How does a binder get a grip on exposed beta strands, where a methionine and a tyrosine lie among charged and polar side chains? It has to cover the greasy surface without leaving the neighbouring polar groups stranded. That was the problem for a nanobody (VHH) designed against a DUF4352 domain-containing protein from Eubacteriales.

Target sequence: MLEKVGFELGEKKYVCISVRSTNGKPFDVTSAKYVLRNGEQEENLGTCEIMQKSDTETLLSALIQPMIKGGSYTLEFTYEIPPEILKHEVRIYVS

Starting nanobody: QVQLQESGGGLVQPGGSLRLSCAASGTNLGKHLVGWYRQAPGKERELVASIFSAGATEYAESVEGRFTISRDNVKNTLYLQMNSLKPEDTAMYYCRDFKTKSWGQGTQVTVSS

All structures and binding effects here were computed, and none was observed experimentally. Numbering runs sequentially along each chain, not by an antibody scheme.

In the starting model, the binder's CDR2 lay against target Tyr14, Glu49, Met51 and Ser61, while binder Leu33, Leu47 and Phe98 also gathered around Met51. Each candidate was built from, and compared with, the best design so far, the incumbent.

The first candidate changed Asn28 to Asp, Ala54 to Phe, Glu58 to Asp and Lys101 to Asn. In CDR2, Ala54 had rested on target Tyr14 and made a backbone hydrogen bond to it, while Glu58 grazed target Met51 and Leu59. The other two had no steady contacts. From what the model said, the set likely diminished binding greatly. No reliable pose emerged. Crowding at Tyr14 was plausible, but no single replacement could be blamed.

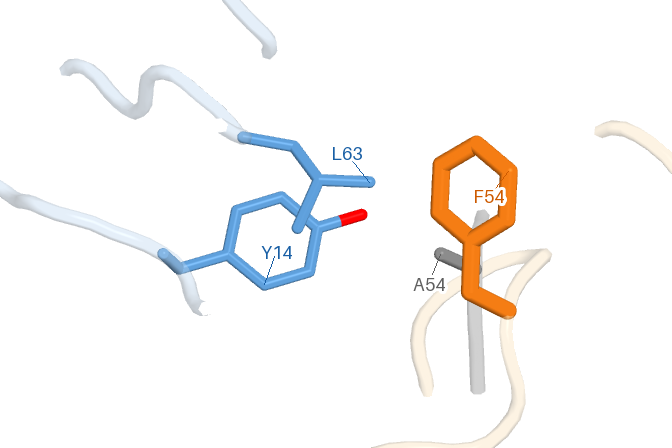
Ala54 to Phe, overlaid on the earlier pose near target Tyr14 and Leu63, with the old side chain gray, the new one orange and target residues blue. Dashes in these pictures mark polar contacts in a single prediction; some don't hold up in repeat predictions, and the text doesn't count them.

Next came Phe52 to Tyr, Ser53 to Thr and Glu58 to His in CDR2, with Lys99 to Ser in CDR3. Phe52 had covered target Tyr14, Glu49, Met51 and Ser61, Ser53 had hydrogen-bonded to Glu49, Glu58 was marginal, and Lys99 had no steady partner. The model suggested that the combination enhanced recognition, and it became the incumbent. Tyr52 added a hydrogen bond to target Ser61, Thr53 kept the Glu49 bonds and added packing, and His58 settled against target Met51, Lys53 and Leu59. Elsewhere, binder Glu44 gained a bond to the backbone of target Asp55, and binder Leu33 lost touch with Glu49. Any of the CDR2 gains could have contributed.

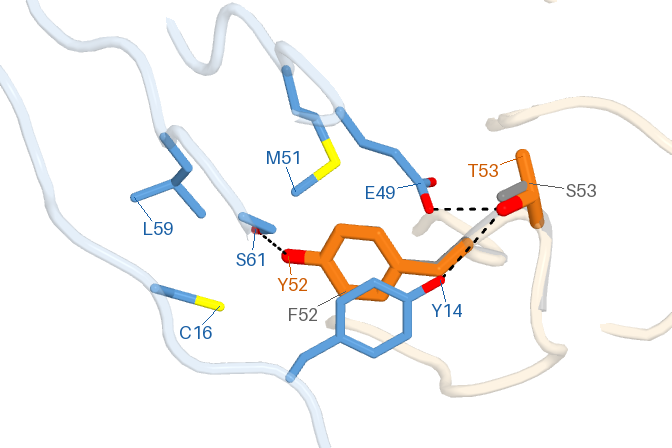
Phe52 to Tyr and Ser53 to Thr, with target Tyr14, Glu49, Met51 and Ser61.

Thr53 to Asn altered the residue that both touched and hydrogen-bonded to target Glu49. With this swap, the nanobody ended up a much weaker predicted binder. It could not be placed with confidence, perhaps because an amide reaches farther than a hydroxyl and bonds at different angles.

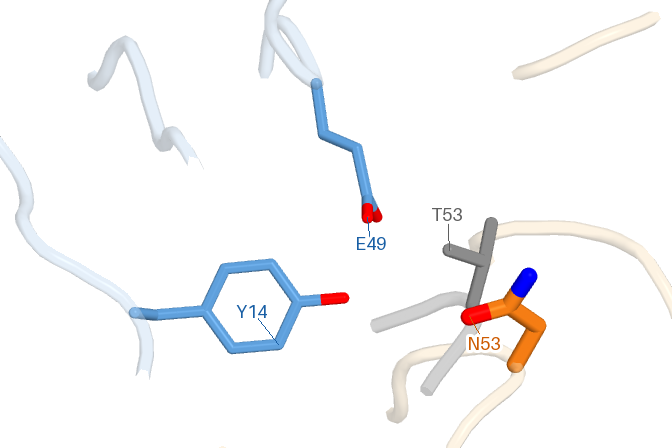
Thr53 to Asn, overlaid on the earlier pose beside target Tyr14 and Glu49.

In CDR1, Leu33 to Tyr replaced a side chain that leaned on target Met51. The predicted outcome was a large loss of affinity. No dependable pose was found; the ring may have been too bulky for the space.

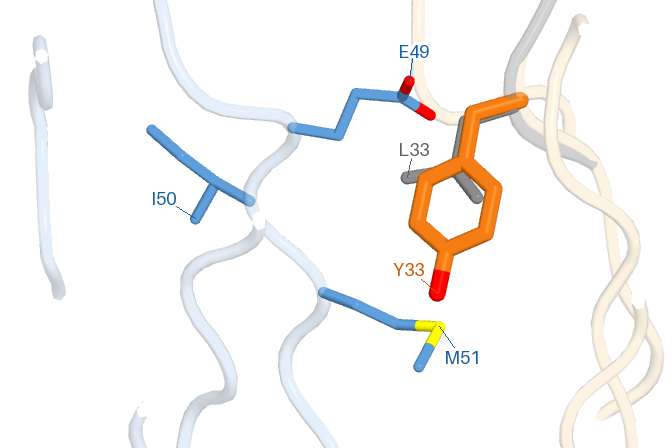
Leu33 to Tyr, overlaid on the earlier pose by target Glu49, Ile50 and Met51.

Leu33 to Arg put a positive charge at that same Met51 contact. Per the model, it probably impaired recognition severely, and the binding mode was unresolved. Although target Glu49 was nearby, a long charged chain was apparently a poor substitute for nonpolar packing.

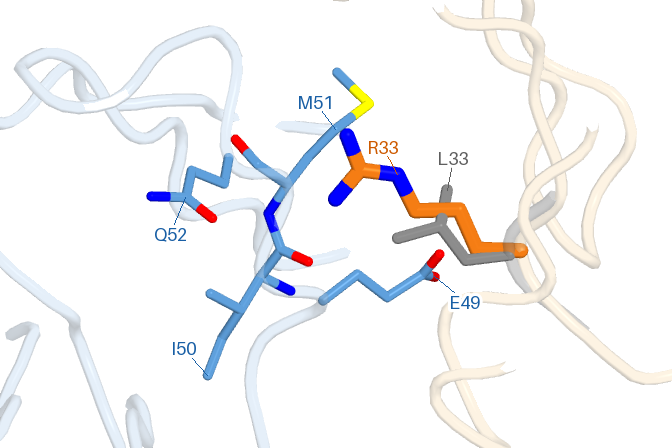
Leu33 to Arg, overlaid on the earlier pose along target Glu49 through Gln52.

Tyr52 to Trp enlarged the ring spanning target Tyr14, Glu49, Met51 and Ser61. Going by the model, this likely diminished binding sharply. There was no trustworthy pose, but tryptophan lacks the hydroxyl that reached Ser61 and may also have fitted poorly.

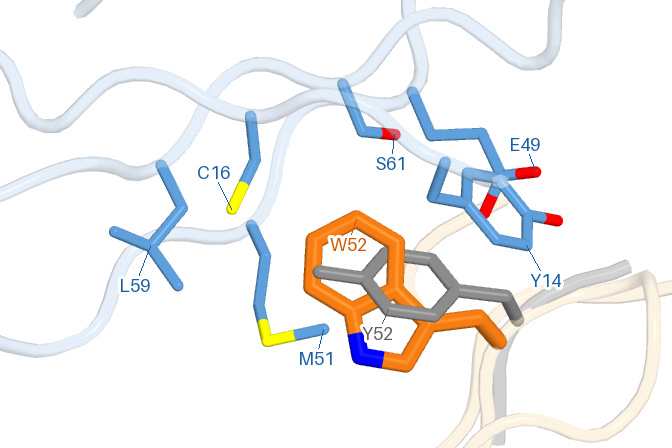
Tyr52 to Trp among target Tyr14, Glu49, Met51 and Ser61.

Ser50 to Ala removed a hydroxyl from a CDR2 residue that only brushed target Met51. The model suggested that this enhanced recognition, and the replacement was carried forward. Ala50 now sat against Met51. A methyl group probably suited the methionine better than a hydroxyl, which is costly to strip of water.

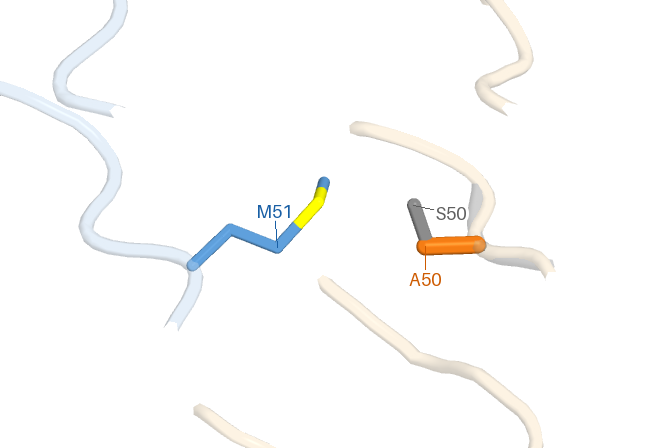
Ser50 to Ala beside target Met51.

The next candidate combined Tyr52 to Trp, Ala56 to Tyr, His58 to Ile and Phe98 to His. Tyr52 had supplied the bond to target Ser61, Ala56 had touched target Tyr14, and His58 and Phe98 had flanked target Met51. With these swaps, the design ended up a far weaker binder in the model. Trp52 reached target Leu59 but lost the Ser61 bond, Tyr56 stayed on Tyr14, Ile58 lost Leu59, and His98 scarcely met Met51. The larger rings apparently did not make up for the losses.

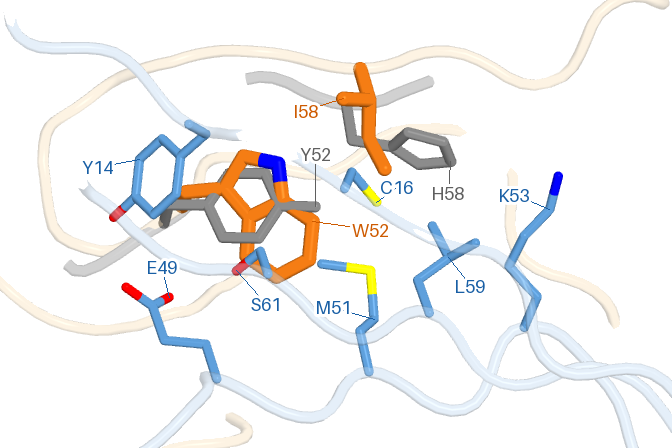
Tyr52 to Trp and His58 to Ile, with target Tyr14, Met51, Leu59 and Ser61.

Leu33 to Glu, Thr53 to Ile, Ala56 to Pro and Phe98 to Leu came together. Leu33 and Phe98 had contacted target Met51, Thr53 had bonded to target Glu49 and, in this incumbent, Tyr14, and Ala56 had rested on Tyr14. The prediction was a steep loss of affinity, with no convincing pose. Removing a hydroxyl and adding an acid near Glu49 were both possible causes.

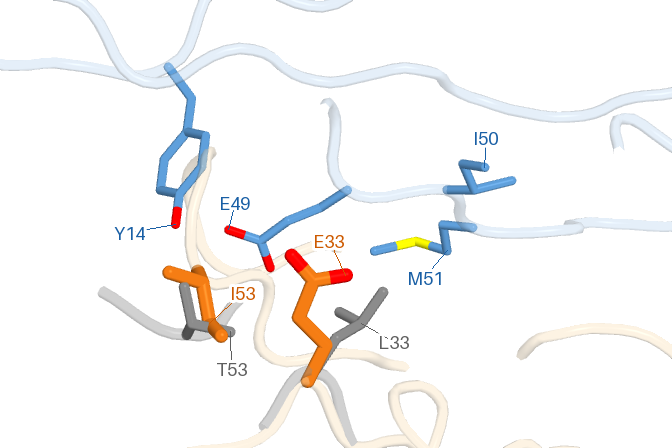
Thr53 to Ile and Leu33 to Glu, overlaid on the earlier pose near target Tyr14, Glu49 and Met51.

Another candidate took Ala50 to Ser, Tyr52 to Phe, Ala54 to Ser and Phe98 to Ile. Ala50 and Phe98 had touched target Met51, while Tyr52 bonded to target Ser61 and Ala54 to target Tyr14. Per the model, recognition was probably much impaired. Ser50 hardly reached Met51 and Phe52 lacked the Ser61 bond, though Ser54 bonded to Tyr14 and Ile98 stayed on Met51. The two reversions were reasonable suspects, but neither was isolated here.

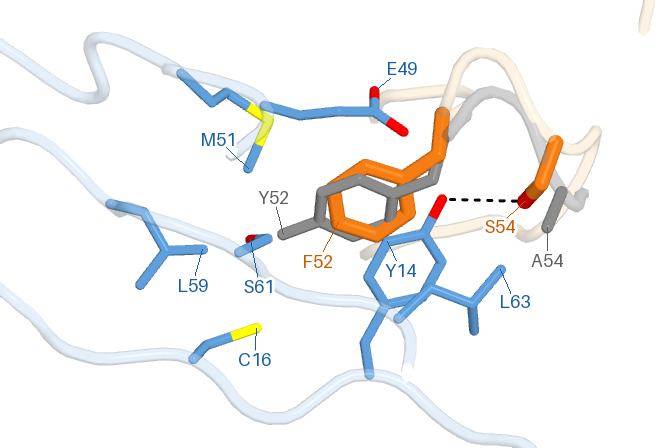
Tyr52 to Phe and Ala54 to Ser, with target Tyr14, Glu49, Met51 and Ser61.

Ala54 to Asn enlarged the residue whose backbone bonded to target Tyr14. From what the model said, binding likely fell a long way. The complex was not confidently placed; such a close backbone approach may have left little room for the side chain.

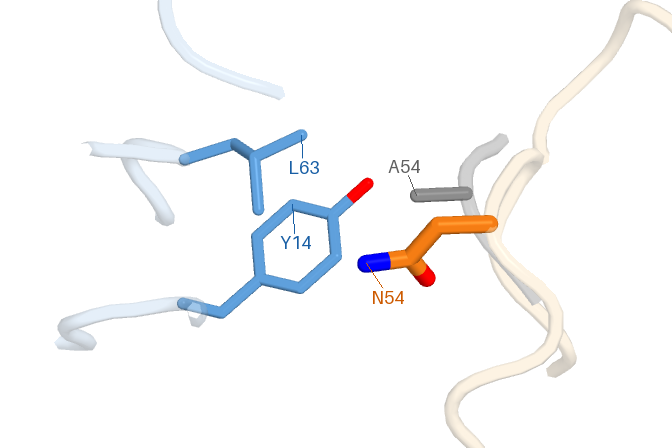
Ala54 to Asn, overlaid on the earlier pose near target Tyr14 and Leu63.

Ala50 to Ser, Tyr52 to Phe, Thr53 to Ser and His58 to Asp reworked the CDR2 contacts with target Tyr14, Glu49, Met51, Leu59 and Ser61. The model suggested that this strongly hindered recognition. Asp58 formed a salt bridge with target Lys53 but gave up Met51 and Leu59, and Phe52 lost Glu49 and Ser61 while picking up target Cys16. The new charge pair seemingly could not offset the lost contacts.

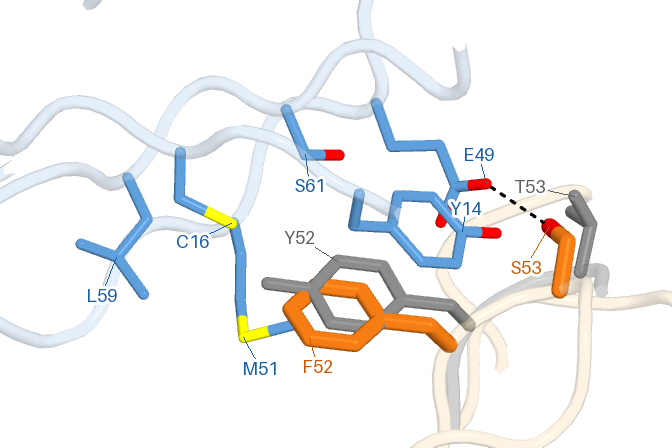
Tyr52 to Phe and Thr53 to Ser, with target Tyr14, Cys16, Glu49 and Ser61.

Thr53 to Val exchanged a hydroxyl for a methyl at the residue bonded to target Glu49 and Tyr14. With valine swapped in, the nanobody ended up a far weaker predicted binder, without a reliable pose. Since the two side chains have nearly the same shape, this pointed to the hydroxyl as the important feature.

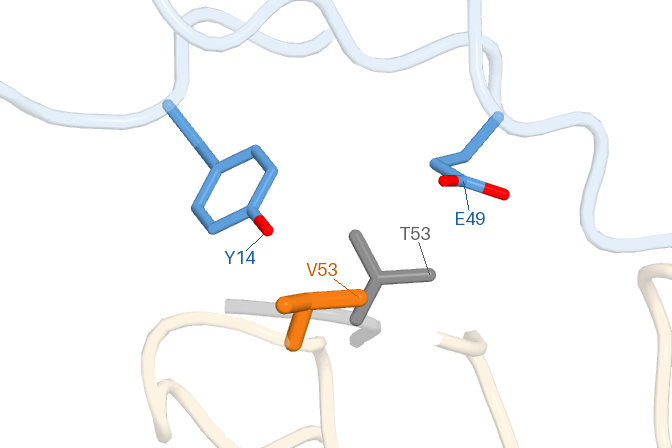
Thr53 to Val beside target Tyr14 and Glu49.

Thr53 to Tyr offered those same target partners a hydroxyl on a long aromatic arm. The computed outcome was a large drop in affinity. Tyr53 only skimmed target Tyr14, Glu49 and Leu63, while binder Tyr52 lost Met51 and binder Ala54 lost its backbone bond. The bulk probably displaced the loop.

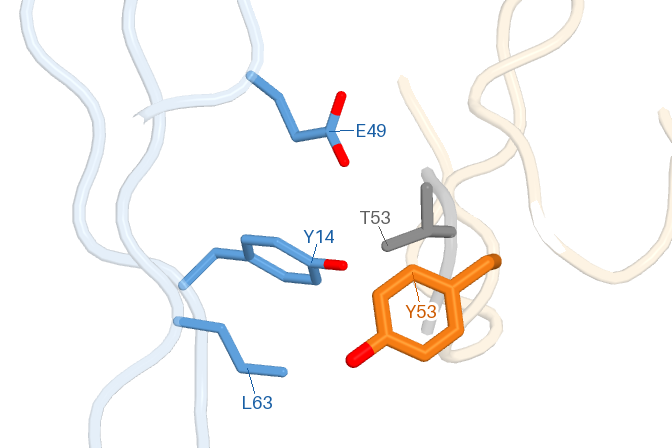
Thr53 to Tyr with target Tyr14, Glu49 and Leu63.

Leu33 to Thr made the CDR1 contact with target Met51 shorter and more polar. Per the model, this probably impaired recognition badly. Thr33 hydrogen-bonded to target Glu49 but left Met51, suggesting that nonpolar cover was worth more here than another bond.

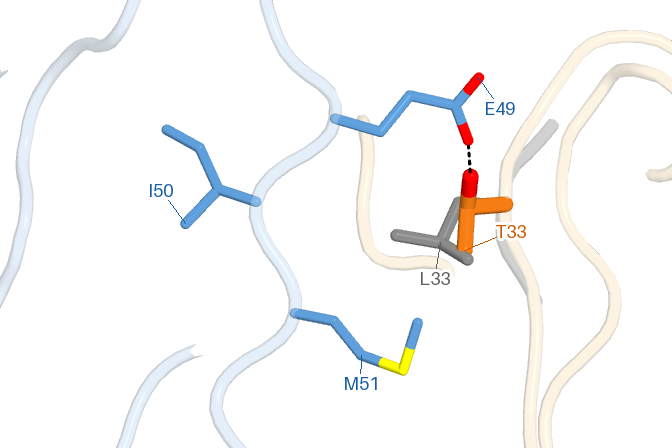
Leu33 to Thr by target Glu49, Ile50 and Met51.

Phe98 to Ile, now on its own, changed the CDR3 contact with target Met51. From what the model said, it likely enhanced binding, and this candidate became the incumbent. Ile98 kept the Met51 contact, while binder Arg96 gained a hydrogen bond to target Gln52 and binder Lys101 a salt bridge to target Asp28. The smaller side chain may have let CDR3 settle closer. Its benefit had evidently been hidden in the earlier combination.

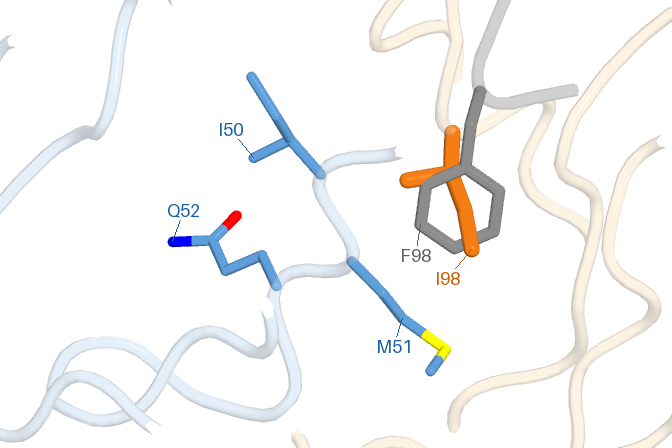
Phe98 to Ile with target Ile50, Met51 and Gln52.

Tyr52 to Ala removed the ring covering target Tyr14, Glu49, Met51 and Ser61. The model suggested that this greatly hindered recognition. No credible pose remained, presumably because a methyl could supply neither the broad packing nor the hydrogen bond.

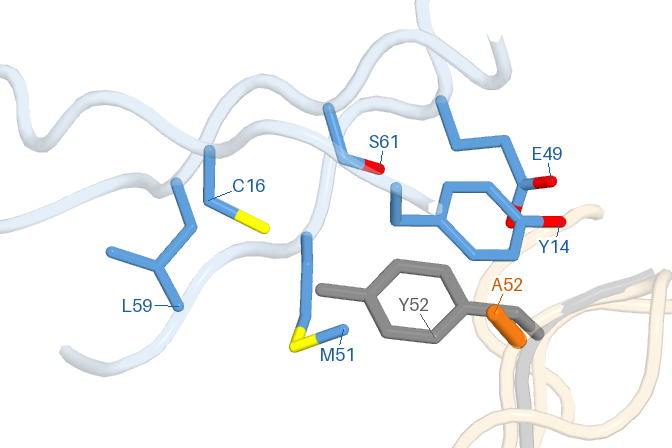
Tyr52 to Ala among target Tyr14, Glu49, Met51 and Ser61.

Thr53 to Lys, Ala54 to Trp, Arg96 to Tyr and Ile98 to Arg changed the partners of target Glu49, Tyr14, Gln52 and Met51, respectively. With all four swapped in, the design ended up a much weaker binder by prediction. Without a firm pose, contacts could not explain the result, though crowding in CDR2 was plausible.

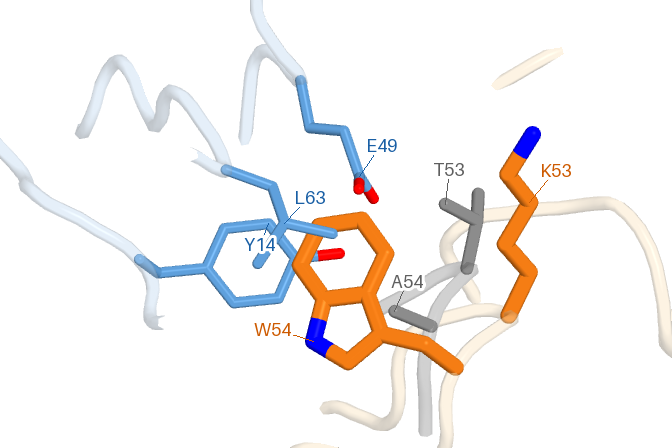
Ala54 to Trp and Thr53 to Lys, overlaid on the earlier pose near target Tyr14, Glu49 and Leu63.

Tyr52 to Phe, Thr53 to Ser, Ala54 to Asn and Ala56 to Asp altered the stretch holding target Tyr14, Glu49, Met51 and Ser61. The predicted outcome was a major loss of affinity. Phe52 kept only Tyr14 and Ser61, Ser53 let go of Glu49, Asn54 touched Tyr14 without the backbone bond, and Asp56 barely reached it. The polar links from binder Arg96 and Lys101 also vanished, suggesting that the disturbance spread beyond CDR2.

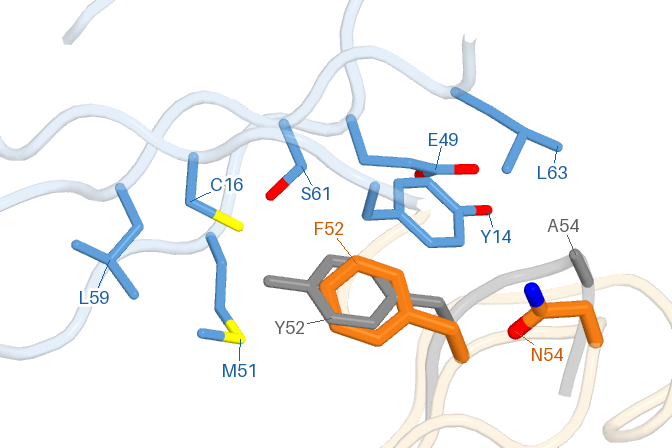
Tyr52 to Phe and Ala54 to Asn, with target Tyr14, Glu49, Met51 and Ser61.

The best design overall carried Ser50 to Ala, Phe52 to Tyr, Ser53 to Thr, Glu58 to His, Phe98 to Ile and Lys99 to Ser. It was predicted to bind far better than the start, with a confidently modelled interface.

Final nanobody: QVQLQESGGGLVQPGGSLRLSCAASGTNLGKHLVGWYRQAPGKERELVAAIYTAGATHYAESVEGRFTISRDNVKNTLYLQMNSLKPEDTAMYYCRDISTKSWGQGTQVTVSS

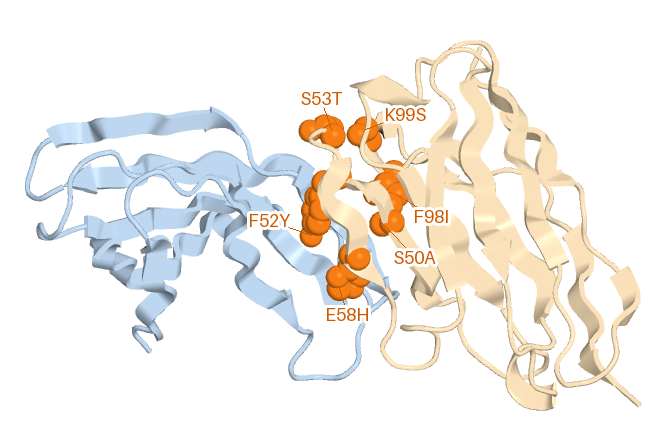
The final complex, with the target pale blue, the binder pale orange and side chains that differ from the start as orange spheres.

For this target, the predictions favored a snug, mostly nonpolar collar around Met51, with binder Leu33, Ala50 and Ile98 joined by Leu47 and His58. In CDR2 they favored tyrosine at 52 for broad packing and a bond to target Ser61, a small hydroxyl-bearing threonine at 53 for target Glu49, and alanine at 54 against target Tyr14. Binder Arg96 and Lys101 added polar links, though neither was tested alone. The things to avoid were a much larger or smaller residue at 52, a missing hydroxyl at 53, extra bulk at 53 or 54, and trading Met51 packing for a new hydrogen bond or salt bridge.